The site on YjcQ, an uncharacterized protein from Bacillus subtilis, poses a problem of mixed chemistry. Hydrophobic side chains lie among glutamates, lysines and exposed backbone, so a binder has to cover greasy surface while compensating the polar groups it takes away from water. The binder here is an antibody Fv, made of a VH and a VL domain. Every structure and binding outcome below is computed, and none comes from an assay.

Target sequence: MNKDKLRYAILKEIFEGNTPLSENDIGVTEDQFDDAVNFLKREGYIIGVHYSDDRPHLYKLGPELTEKGENYLKENGTWSKAYKTIKEIKDWIK

Starting design: VH: QVQLVQSGAEVKKPGSSVKVSCKASGGSFDDYHYHWVRQAPGQGLEWIGRIIPVYGITNYNQKFKGRATITADKSTSTAYMELSSLRSEDTAVYYCARGALNADHLFDYWGQGTLVTVSS VL: QIQLTQSPSSLSASVGDRVTITCSASSSILYIYWYQQKPGKAPKAWIYYTDNLASGVPSRFSGSGSGTDYTLTISSLQPEDFATYYCQQKSSFTYTFGGGTKVEIK

Folding the sequences together gives this model.
């Protein structure tokens, strides 16, 4: 599983307003999803992560990209076309 | 359905303040972002700032920091924008607008606008 | 803060003409949003995420672009398309509008 692609997918879905967002929407494990969300929050890519049941949650309203998160999407702009056409996010991030 | 109703037109003197209201109906007030945008006569649109009422988070256009204050009252589903130290160049129609649920950065519903005239 | 420059500031065209409006950003952005405004009215959402038409927008409208350069195109101008069009972007927590392009029908 490509960690950088998983992070891109989470950022892209948040930026497009496709929240709430969970591991089931992406097709990864809870551990993989939580690891990515915690990285993005800790490293300053996103704000508005809520914690309950010892897990990060990306609820409907609150999650938003910082400038650093937006720059990540811009820096990986070559992924945008491939990502836009996929049917299953999990198949792209393998 | 979704409706944003703004307070009426105002005439103000330079140096005073104005507070414009925007009452939202047709949805849960706490589920949206609310924005303020102004348009001077014959001019384009200028973003002033926004509020996320559920968190009380505000963001402002740097041009208006120190003069604009955006607030919300959840109990009345009303957003407010106050602009202080008014100048003649602040004469404009002031709009409130709501961010779409699935396109947070698109302003899909707009109030009717409030004309604020600043003259000596 | 990112500035958006629209071109042209105004144009005149005939019914049936193909019209192209451009919006240039001072640095790279992820998406552009477009609004239509008629005199005396609030703006209306028109195009979001660069190329998606808002509800009720006729299929003769399209959007395209990436990076710093974006366009709105009307394939066959109609009398009801007489309006001013604004582009808008969001970068970080800041929103900016272009200066507008007024479309007049000859």
């Amino acid at each position: 599983m490509n960690k950088d692609k998983l992070r891109y997918a989470i950022l892209k879905e948040i930026f497009e307003g496709n929240t709430p967002l969970s591991e089931n929407d992406i097709g990864v494990t809870e551990d993989q999803f939580d690891d990515a969300v915690n990285f993005l929050k800790r490293e300053g890519y996103i704000i508005g992560v809520h914690y309950s049941d010892d897990r990060p949650h990306l609820y409907k309203l609150g999650p938003e990209l910082t400038e650093k998160g937006e720059n990540y999407l811009k820096e990986n702009g070559t992924w945008s076309k491939a990502y836009k056409t996929i049917k299953e996010i999990k198949d792209w991030i393998k | 359905q979704v409706q944003l109703v703004q307070s009426g037109a105002e005439v103000k003197k330079p140096g005073s303040s104005v507070k414009v209201s925007c009452k939202a109906s047709g949805g849960s007030f706490d589920d949206y972002h609310y924005h303020w945008v102004r348009q001077a006569p014959g001019q384009g649109l200028e973003w002033i700032g926004r509020i996320i009422p559920v968190y009380g988070i505000t963001n402002y256009n740097q041009k208006f920091k120190g003069r604009a204050t955006i607030t919300a009252d959840k109990s009345t589903s009303t957003a407010y924008m106050e602009l202080s130290s008014l100048r003649s160049e602040d004469t404009a129609v002031y709009y409130c607008a709501r961010g779409a649920l699935n396109a947070d950065h698109l302003f899909d519903y707009w109030g009717q606008g409030t004309l604020v005239t600043v003259s000596s | 803060q990112i500035q958006l420059t629209q071109s042209p500031s105004s144009l005149s065209a005939s019914v049936g003409d193909r019209v192209t409006i451009t919006c240039s950003a001072s640095s790279s952005i992820l998406y552009i949003y477009w609004y239509q405004q008629k005199p005396g009215k609030a703006p209306k959402a028109w195009i979001y995420y660069t190329d998606n038409l808002a509800s009720g927008v006729p299929s003769r409208f399209s959007g395209s672009g990436s990076g710093t350069d974006y366009t709105l195109t009307i394939s066959s101008l109609q009398p009801e398309d007489f309006a001013t069009y604004y582009c808008q972007q969001k970068s970080s927590f800041t929103y900016t509008f272009g200066g507008g392009t007024k479309v007049e029908i000859k």

Numbering is sequential along each chain and follows no antibody scheme. Binder residues carry the label VH or VL, and unlabelled residues belong to the target. Each mutant is made from the running best and compared with it, beginning with the starting design.

Q: Does VH Tyr55Trp hurt binding?

A: No, it is predicted to help. The tyrosine in CDR-H2 hydrogen-bonds to the backbone of Leu61 and rests against Gly62. Tryptophan keeps both contacts and also packs against Leu61, so its larger ring probably covers more of this target loop. Elsewhere, VL Tyr31 loses a hydrogen bond to Lys12. This mutant becomes the running best.

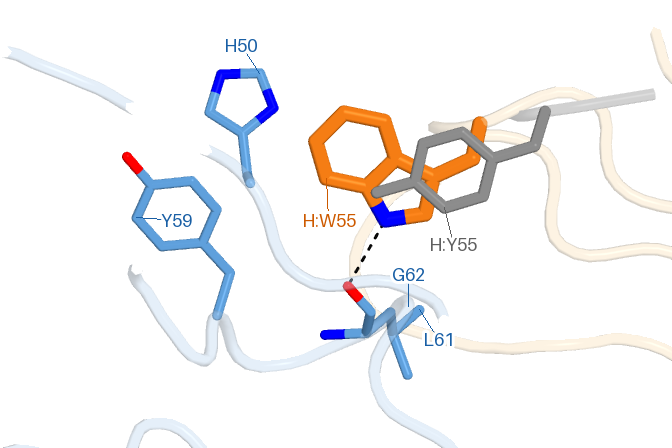
VH Tyr55Trp, with the old side chain in gray, the new one in orange, and target residues His50, Tyr59, Leu61 and Gly62 in blue. The close-ups each come from a single predicted structure, whose polar contacts are dashed; the text follows the consensus of the predictions, so the two can differ.

Q: What is your best estimate: does VH Trp55Asn/VL Ile29Asp strengthen, weaken or preserve binding?

A: It weakens binding greatly, by this estimate. Beforehand, VH Trp55 lies against Leu61 and Gly62, while VL Ile29 only grazes Lys74. The mutant cannot be placed reliably on the target, so its contacts are unknown. Losing the ring, adding a charge to CDR-L1, or both could be responsible, and neither substitution is kept.

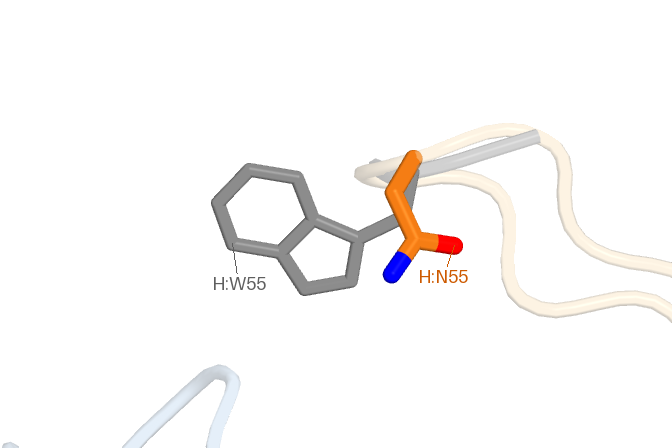
VH Trp55Asn, with the old binder overlaid on the new pose and no target residue near enough to draw.

Q: If VH Asn102Gln were made, would binding suffer?

A: Yes, predicted binding would suffer. Either amide in CDR-H3 only brushes Glu16, Gly17 and Asn18, so the direct contacts do not explain the result. The cost may be indirect: amid other shifts, VL Tyr49 loses its hydrogen bond to the Glu16 backbone and VL Lys90 its salt bridge with Glu64. Asparagine stays.

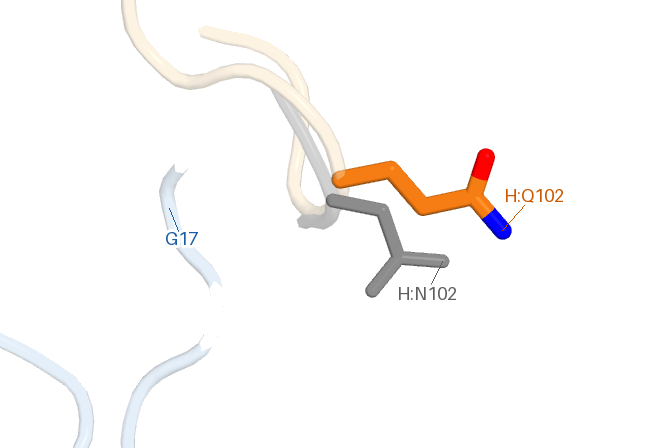
VH Asn102Gln beside target Gly17.

Q: Could you assess whether VL Leu30Gln makes a better or a worse binder?

A: A far worse binder, the prediction says. This CDR-L1 leucine nestles against Phe15, Glu70, Leu73 and Lys74 on the target's helices, whereas the glutamine mutant yields no trustworthy bound structure. A polar amide is probably a poor match for the ring and aliphatic carbons gathered there. Leucine stays.

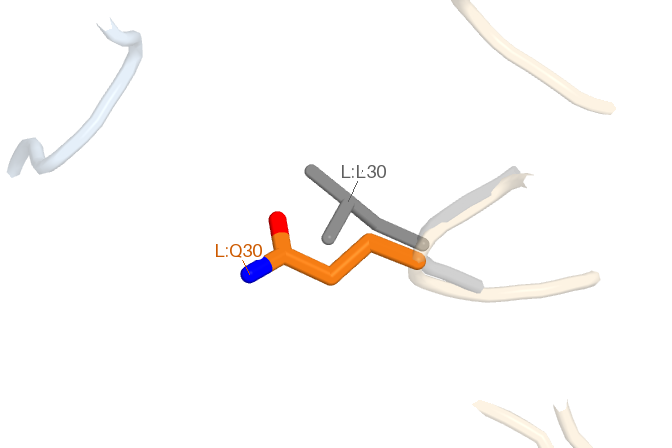
VL Leu30Gln, with the old binder superimposed on the new pose and no target residue within drawing distance.

Q: Does VH Tyr32Leu hurt binding?

A: Yes, it hurts predicted binding. Both residues make only glancing contact with Leu61 from CDR-H1. Contacts shift elsewhere, and the losses include hydrogen bonds from VH His105 to the Phe15 backbone and from VL Ser91 to Glu70. The tyrosine may support the neighbouring loops, and it is retained.

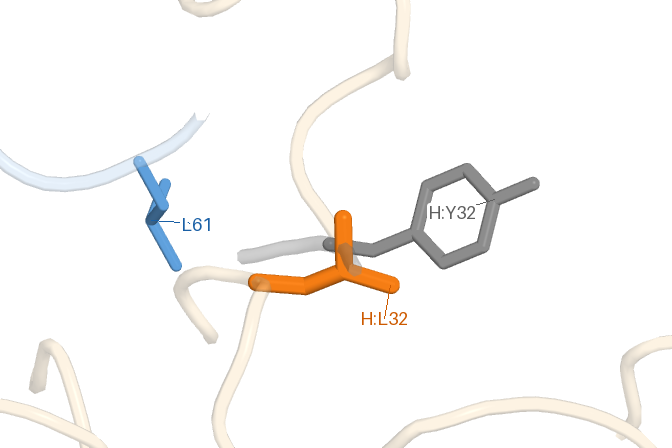
VH Tyr32Leu beside target Leu61.

Q: By your best estimate, does VH Asp104Arg strengthen, weaken or preserve binding?

A: It strengthens binding, by this estimate. Aspartate in CDR-H3 scarcely reaches Gly17, while arginine lies against it and hydrogen-bonds to its backbone. A long hydrogen-bond donor suits exposed carbonyls, and a positive charge may also sit more comfortably near Glu16. Although VH Leu101 slips off Lys60 and VL Tyr31 packs less against Glu16, this mutant becomes the running best.

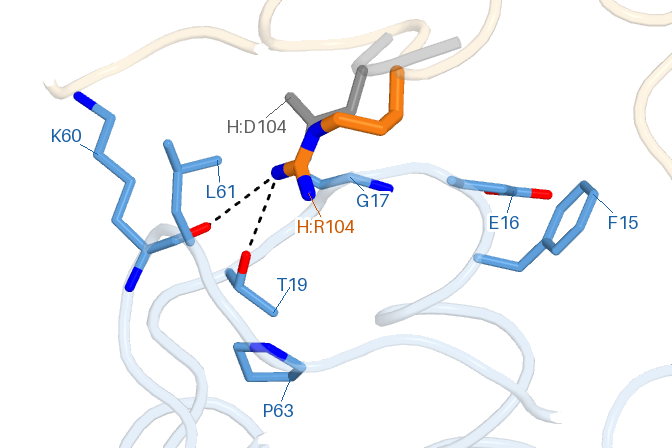
VH Asp104Arg among target Phe15, Glu16, Gly17, Thr19, Lys60, Leu61 and Pro63.

Q: If VH His105Tyr/VL Tyr49Arg were made, would binding suffer?

A: Yes, it is expected to suffer. Tyrosine at VH 105 still touches Phe15 but lacks the histidine's hydrogen bond to that residue's backbone. Arginine at VL 49, in CDR-L2, reproduces the old packing and backbone hydrogen bond at Glu16. The missing bond to Phe15 is a plausible cause, but this mutant cannot separate the substitutions. Both are dropped.

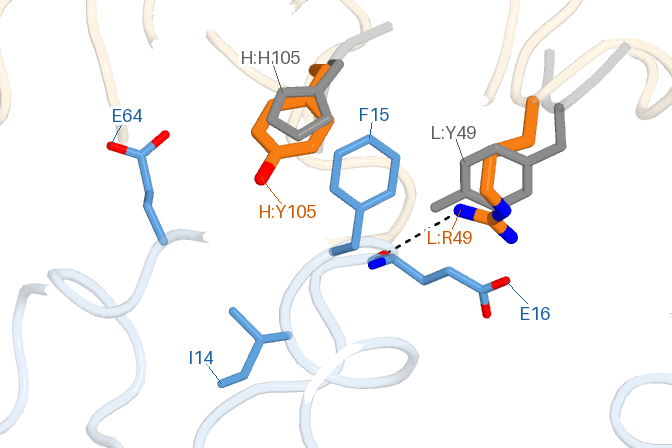
VH His105Tyr/VL Tyr49Arg with target Ile14, Phe15, Glu16 and Glu64.

Q: Would you judge VH Trp55Tyr to give a better or a worse binder?

A: Neither; predicted binding stays comparable. Tyrosine covers Leu61 and Gly62 as tryptophan does, though without the hydrogen bond to the Leu61 backbone. With VH Arg104 now present, it achieves the Leu61 packing that it lacks in the starting design, which suggests that tryptophan's advantage depends on its surroundings. The running best keeps tryptophan.

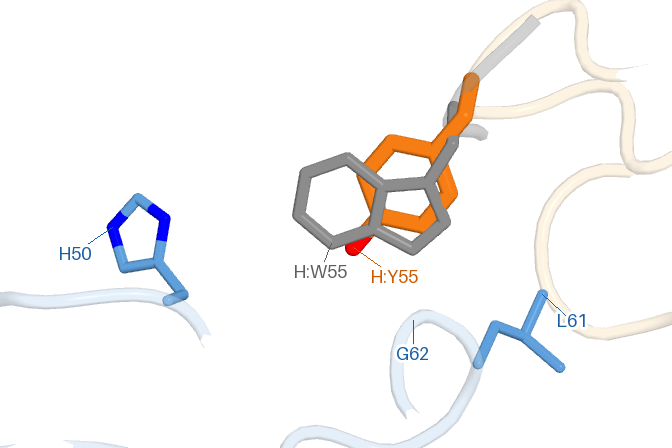
VH Trp55Tyr with target His50, Leu61 and Gly62.

Q: Does VH His33Tyr/VL Lys90Tyr hurt binding?

A: No, it helps in the prediction. VH Tyr33 in CDR-H1 preserves the histidine's contact with Leu61 and adds packing and a hydrogen bond at Glu64. VL Tyr90 in CDR-L3 stays against Phe15, trading the lysine's salt bridges with Glu64 and Glu70 for a hydrogen bond to Glu64. Tyrosines may suit this spot by covering hydrophobic surface while offering hydroxyls to the carboxylate. Neither can be credited alone, and both enter the running best.

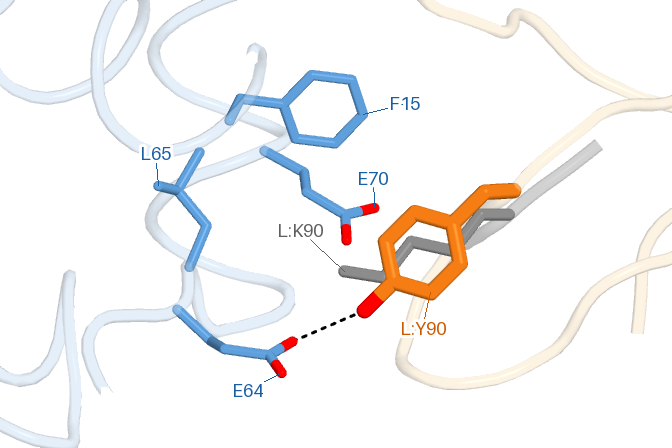
VL Lys90Tyr with target Phe15, Glu64, Leu65 and Glu70.

Q: Would you estimate that VL Ser92Tyr strengthens, weakens or preserves binding?

A: It preserves binding, by this estimate. The backbone of this CDR-L3 residue hydrogen-bonds to Glu70 in either case. Tyrosine adds packing against Glu67 and Glu70 and hydrogen bonds to Asn71 and Lys74, but VL Leu30 and VL Ser91 lose contacts with Glu70. Gains and losses may cancel, and serine stays.

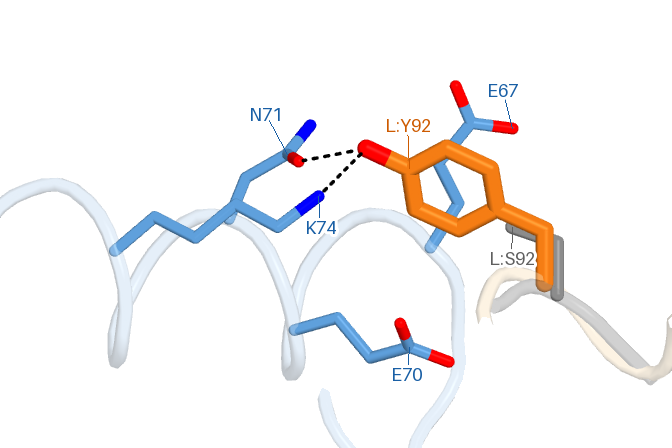
VL Ser92Tyr with target Glu67, Glu70, Asn71 and Lys74.

Q: If VL Ile29Val were made, would binding suffer?

A: No, it is predicted to hold steady. Both side chains are branched and hydrophobic, and both merely skim Lys74, so trimming one carbon probably changes little that the target meets. The running best is unchanged.

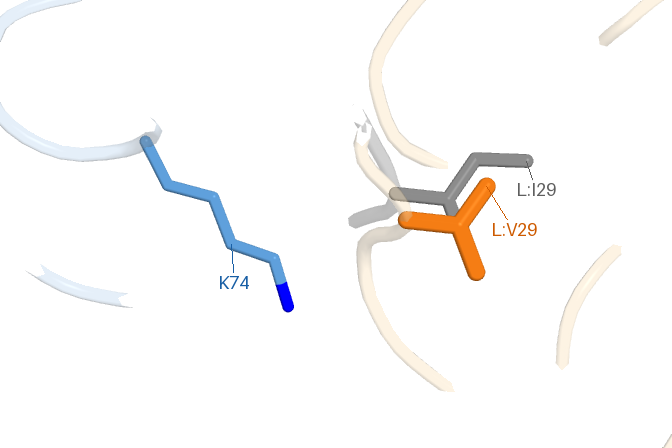
VL Ile29Val beside target Lys74.

Q: Could you assess whether VH Ile52Leu turns this into a better or a worse binder?

A: A worse binder, as modelled. Either isomer contacts Leu61 from CDR-H2, but the neighbours rearrange. Despite some new contacts, VH Tyr33 comes away from Leu61, and VH Asp31 loses its packing and salt bridge with Lys60. Moving the side chain's branch point may disturb the fit around this target loop. Isoleucine stays.

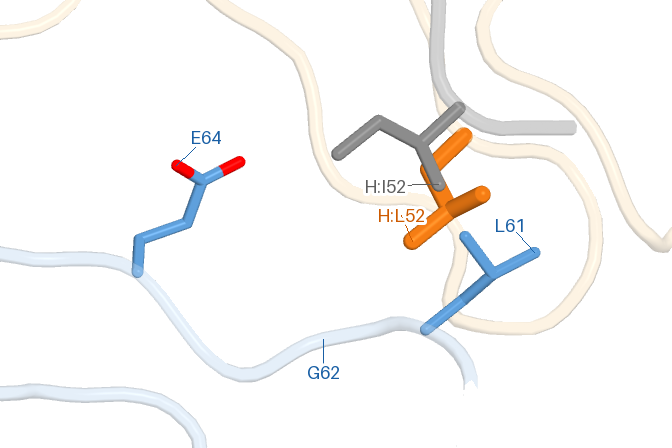
VH Ile52Leu with target Leu61, Gly62 and Glu64.

Q: Does VL Tyr90Leu hurt binding?

A: Yes, it is predicted to hurt severely. Leucine still meets Phe15 but cannot make the tyrosine's hydrogen bond to Glu64, and VH His105 loses its packing against Phe15. The earlier lysine and the tyrosine both offer Glu64 a polar partner, so a purely hydrophobic residue may leave that charge poorly compensated. Tyrosine is retained.

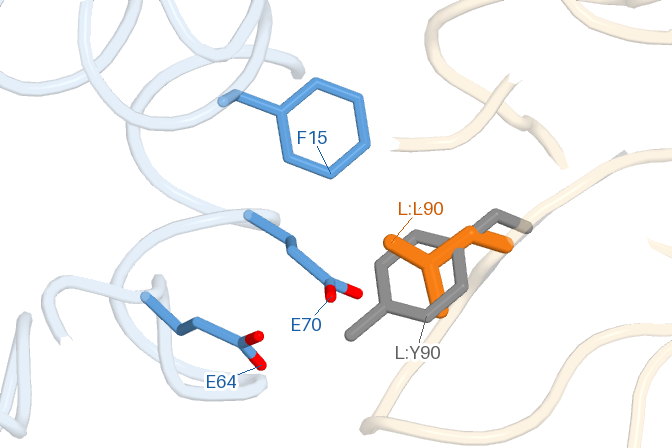
VL Tyr90Leu with target Phe15, Glu64 and Glu70.

Q: What is your estimate for VH Leu101Glu: does it strengthen, weaken or preserve binding?

A: It strengthens binding, by this estimate. In the running best, this CDR-H3 leucine sits at the fringe of Glu16, Gly17 and Lys60. Glutamate lies along Lys60 and forms a salt bridge with it, while the other contacts hold. Replacing a loosely engaged hydrophobe with a complementary charge is the likely gain. This mutant becomes the running best.

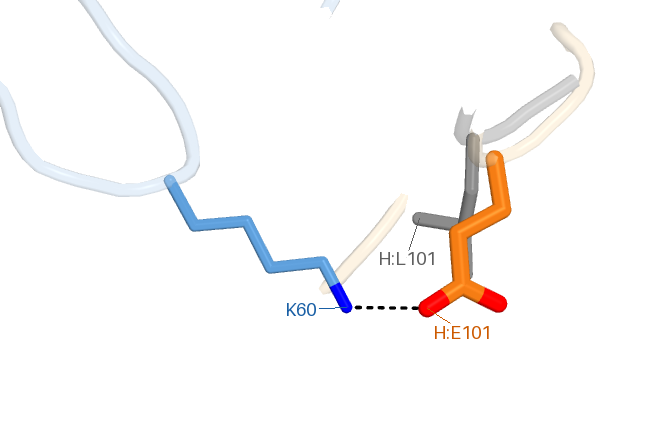
VH Leu101Glu beside target Lys60.

Q: If VH His105Asn were made, would binding suffer?

A: Yes, computed binding would suffer. Histidine both packs against Phe15 and hydrogen-bonds to its backbone, whereas the smaller asparagine hardly reaches it. The earlier tyrosine also lacks that bond, so histidine seems to combine a suitable size with a well-placed donor. It stays.

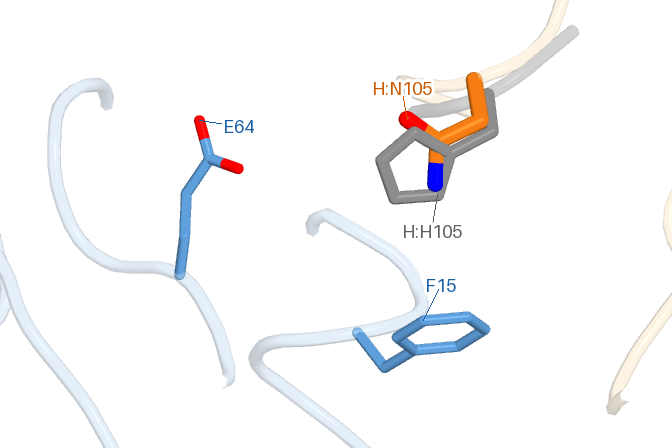
VH His105Asn with target Phe15 and Glu64.

Q: Could you say whether VH Asp31Trp makes a better or a worse binder?

A: Neither; it is predicted to stay comparable. Tryptophan in CDR-H1 gives up the aspartate's salt bridge with Lys60, still leans on that lysine, and extends to Leu61. However, VH Val54 and VH Trp55 lose their packing against Leu61, so the new ring may just redistribute contact. Aspartate stays.

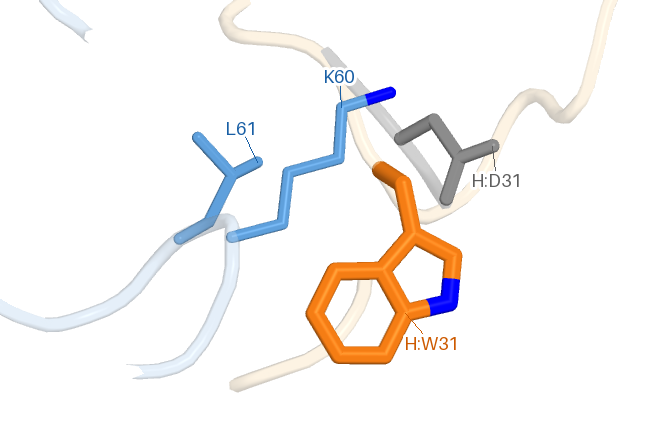
VH Asp31Trp with target Lys60 and Leu61.

Q: Does VL Ser92Tyr hurt binding now that VH Glu101 is present?

A: No, predicted binding is essentially unchanged. Tyrosine again keeps the serine's backbone hydrogen bond and adds contacts with Glu67, Glu70, Asn71 and Lys74. In a possible offset, VL Leu30 comes off Glu70, and VH Asp31 and VH Glu101 lose some of their contact with Lys60. Serine is retained.

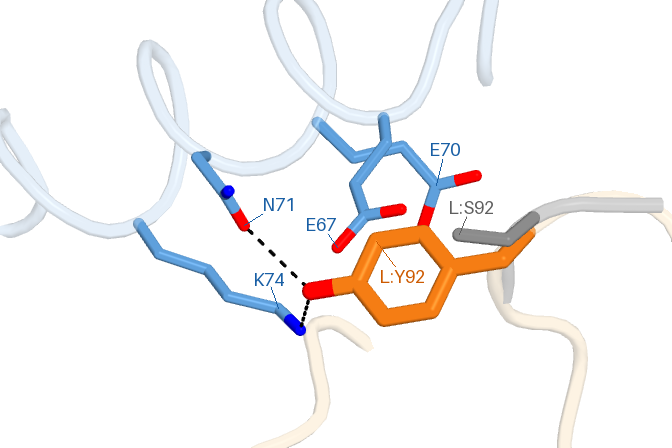
VL Ser92Tyr beside target Glu67, Glu70, Asn71 and Lys74.

Q: By your best estimate, does VH Trp55Tyr/Asn102Lys strengthen, weaken or preserve binding?

A: It preserves binding, by this estimate. Tyrosine matches the tryptophan's packing against His50 and Leu61 and its hydrogen bond to the Leu61 backbone, and also touches Gly62. Lysine at VH 102, like asparagine, remains at the margin of Glu16 and Asn18. The similar contacts fit the outcome, though opposing effects cannot be excluded. Neither substitution is carried forward.

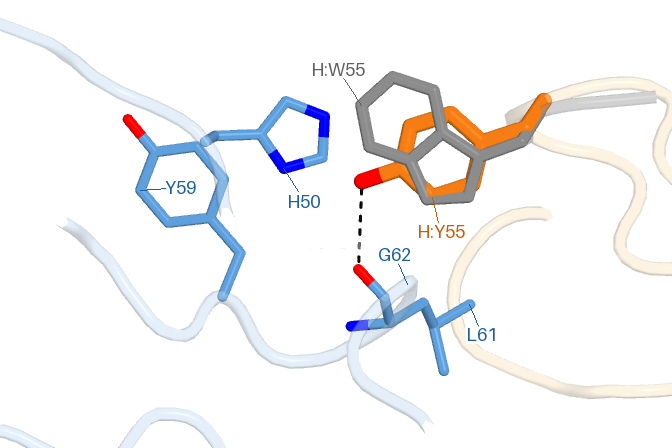
VH Trp55Tyr with target His50, Tyr59, Leu61 and Gly62.

The best design overall carries VH His33Tyr/Tyr55Trp/Leu101Glu/Asp104Arg and VL Lys90Tyr. It is predicted to bind far better than the starting design, and its interface is modelled with confidence.

Final design: VH: QVQLVQSGAEVKKPGSSVKVSCKASGGSFDDYYYHWVRQAPGQGLEWIGRIIPVWGITNYNQKFKGRATITADKSTSTAYMELSSLRSEDTAVYYCARGAENARHLFDYWGQGTLVTVSS VL: QIQLTQSPSSLSASVGDRVTITCSASSSILYIYWYQQKPGKAPKAWIYYTDNLASGVPSRFSGSGSGTDYTLTISSLQPEDFATYYCQQYSSFTYTFGGGTKVEIK

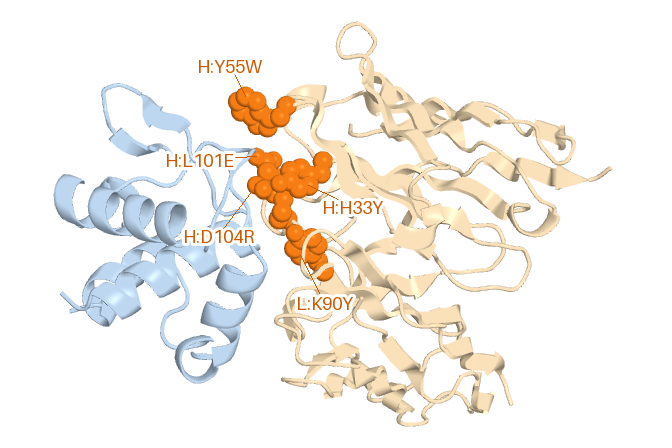
The whole final complex, with the target in pale blue, the binder in pale orange, and side chains that differ from the start as orange spheres.

The predictions favor a binder that covers the hydrophobic surface around Leu61 and Phe15 and supplies partners for the polar groups beside them. Leu61 is enclosed by VH Tyr33, VH Ile52, VH Val54 and an aromatic residue at VH 55, where tryptophan leads at first and tyrosine is comparable in later backgrounds. Around Phe15, they favor leucine at VL 30, histidine at VH 105 with its bond to the backbone, and tyrosine at VL 90, with VL Tyr31 and VL Tyr49 engaging the adjacent Glu16.

Among the polar contacts, they favor glutamate at VH 101 facing Lys60, and arginine at VH 104, which in the final design reaches Gly17, Thr19 and the Lys60 backbone. Glu64 takes a salt bridge from VH Arg50, a hydrogen bond from VH Tyr33 and packing from VL Phe93. The tyrosines at VH 33 and VL 90 are favored as a pair, although the bond from VL Tyr90 to Glu64 is not evident in the final model.

The predictions argue most strongly against glutamine at VL 30, leucine at VL 90, and asparagine at VH 55 combined with aspartate at VL 29. They also disfavor asparagine at VH 105 and seemingly mild changes such as VH Ile52Leu, VH Asn102Gln and VH Tyr32Leu. Large rings at VL 92 or VH 31 bring no predicted gain, probably because their new contacts come at the expense of existing ones.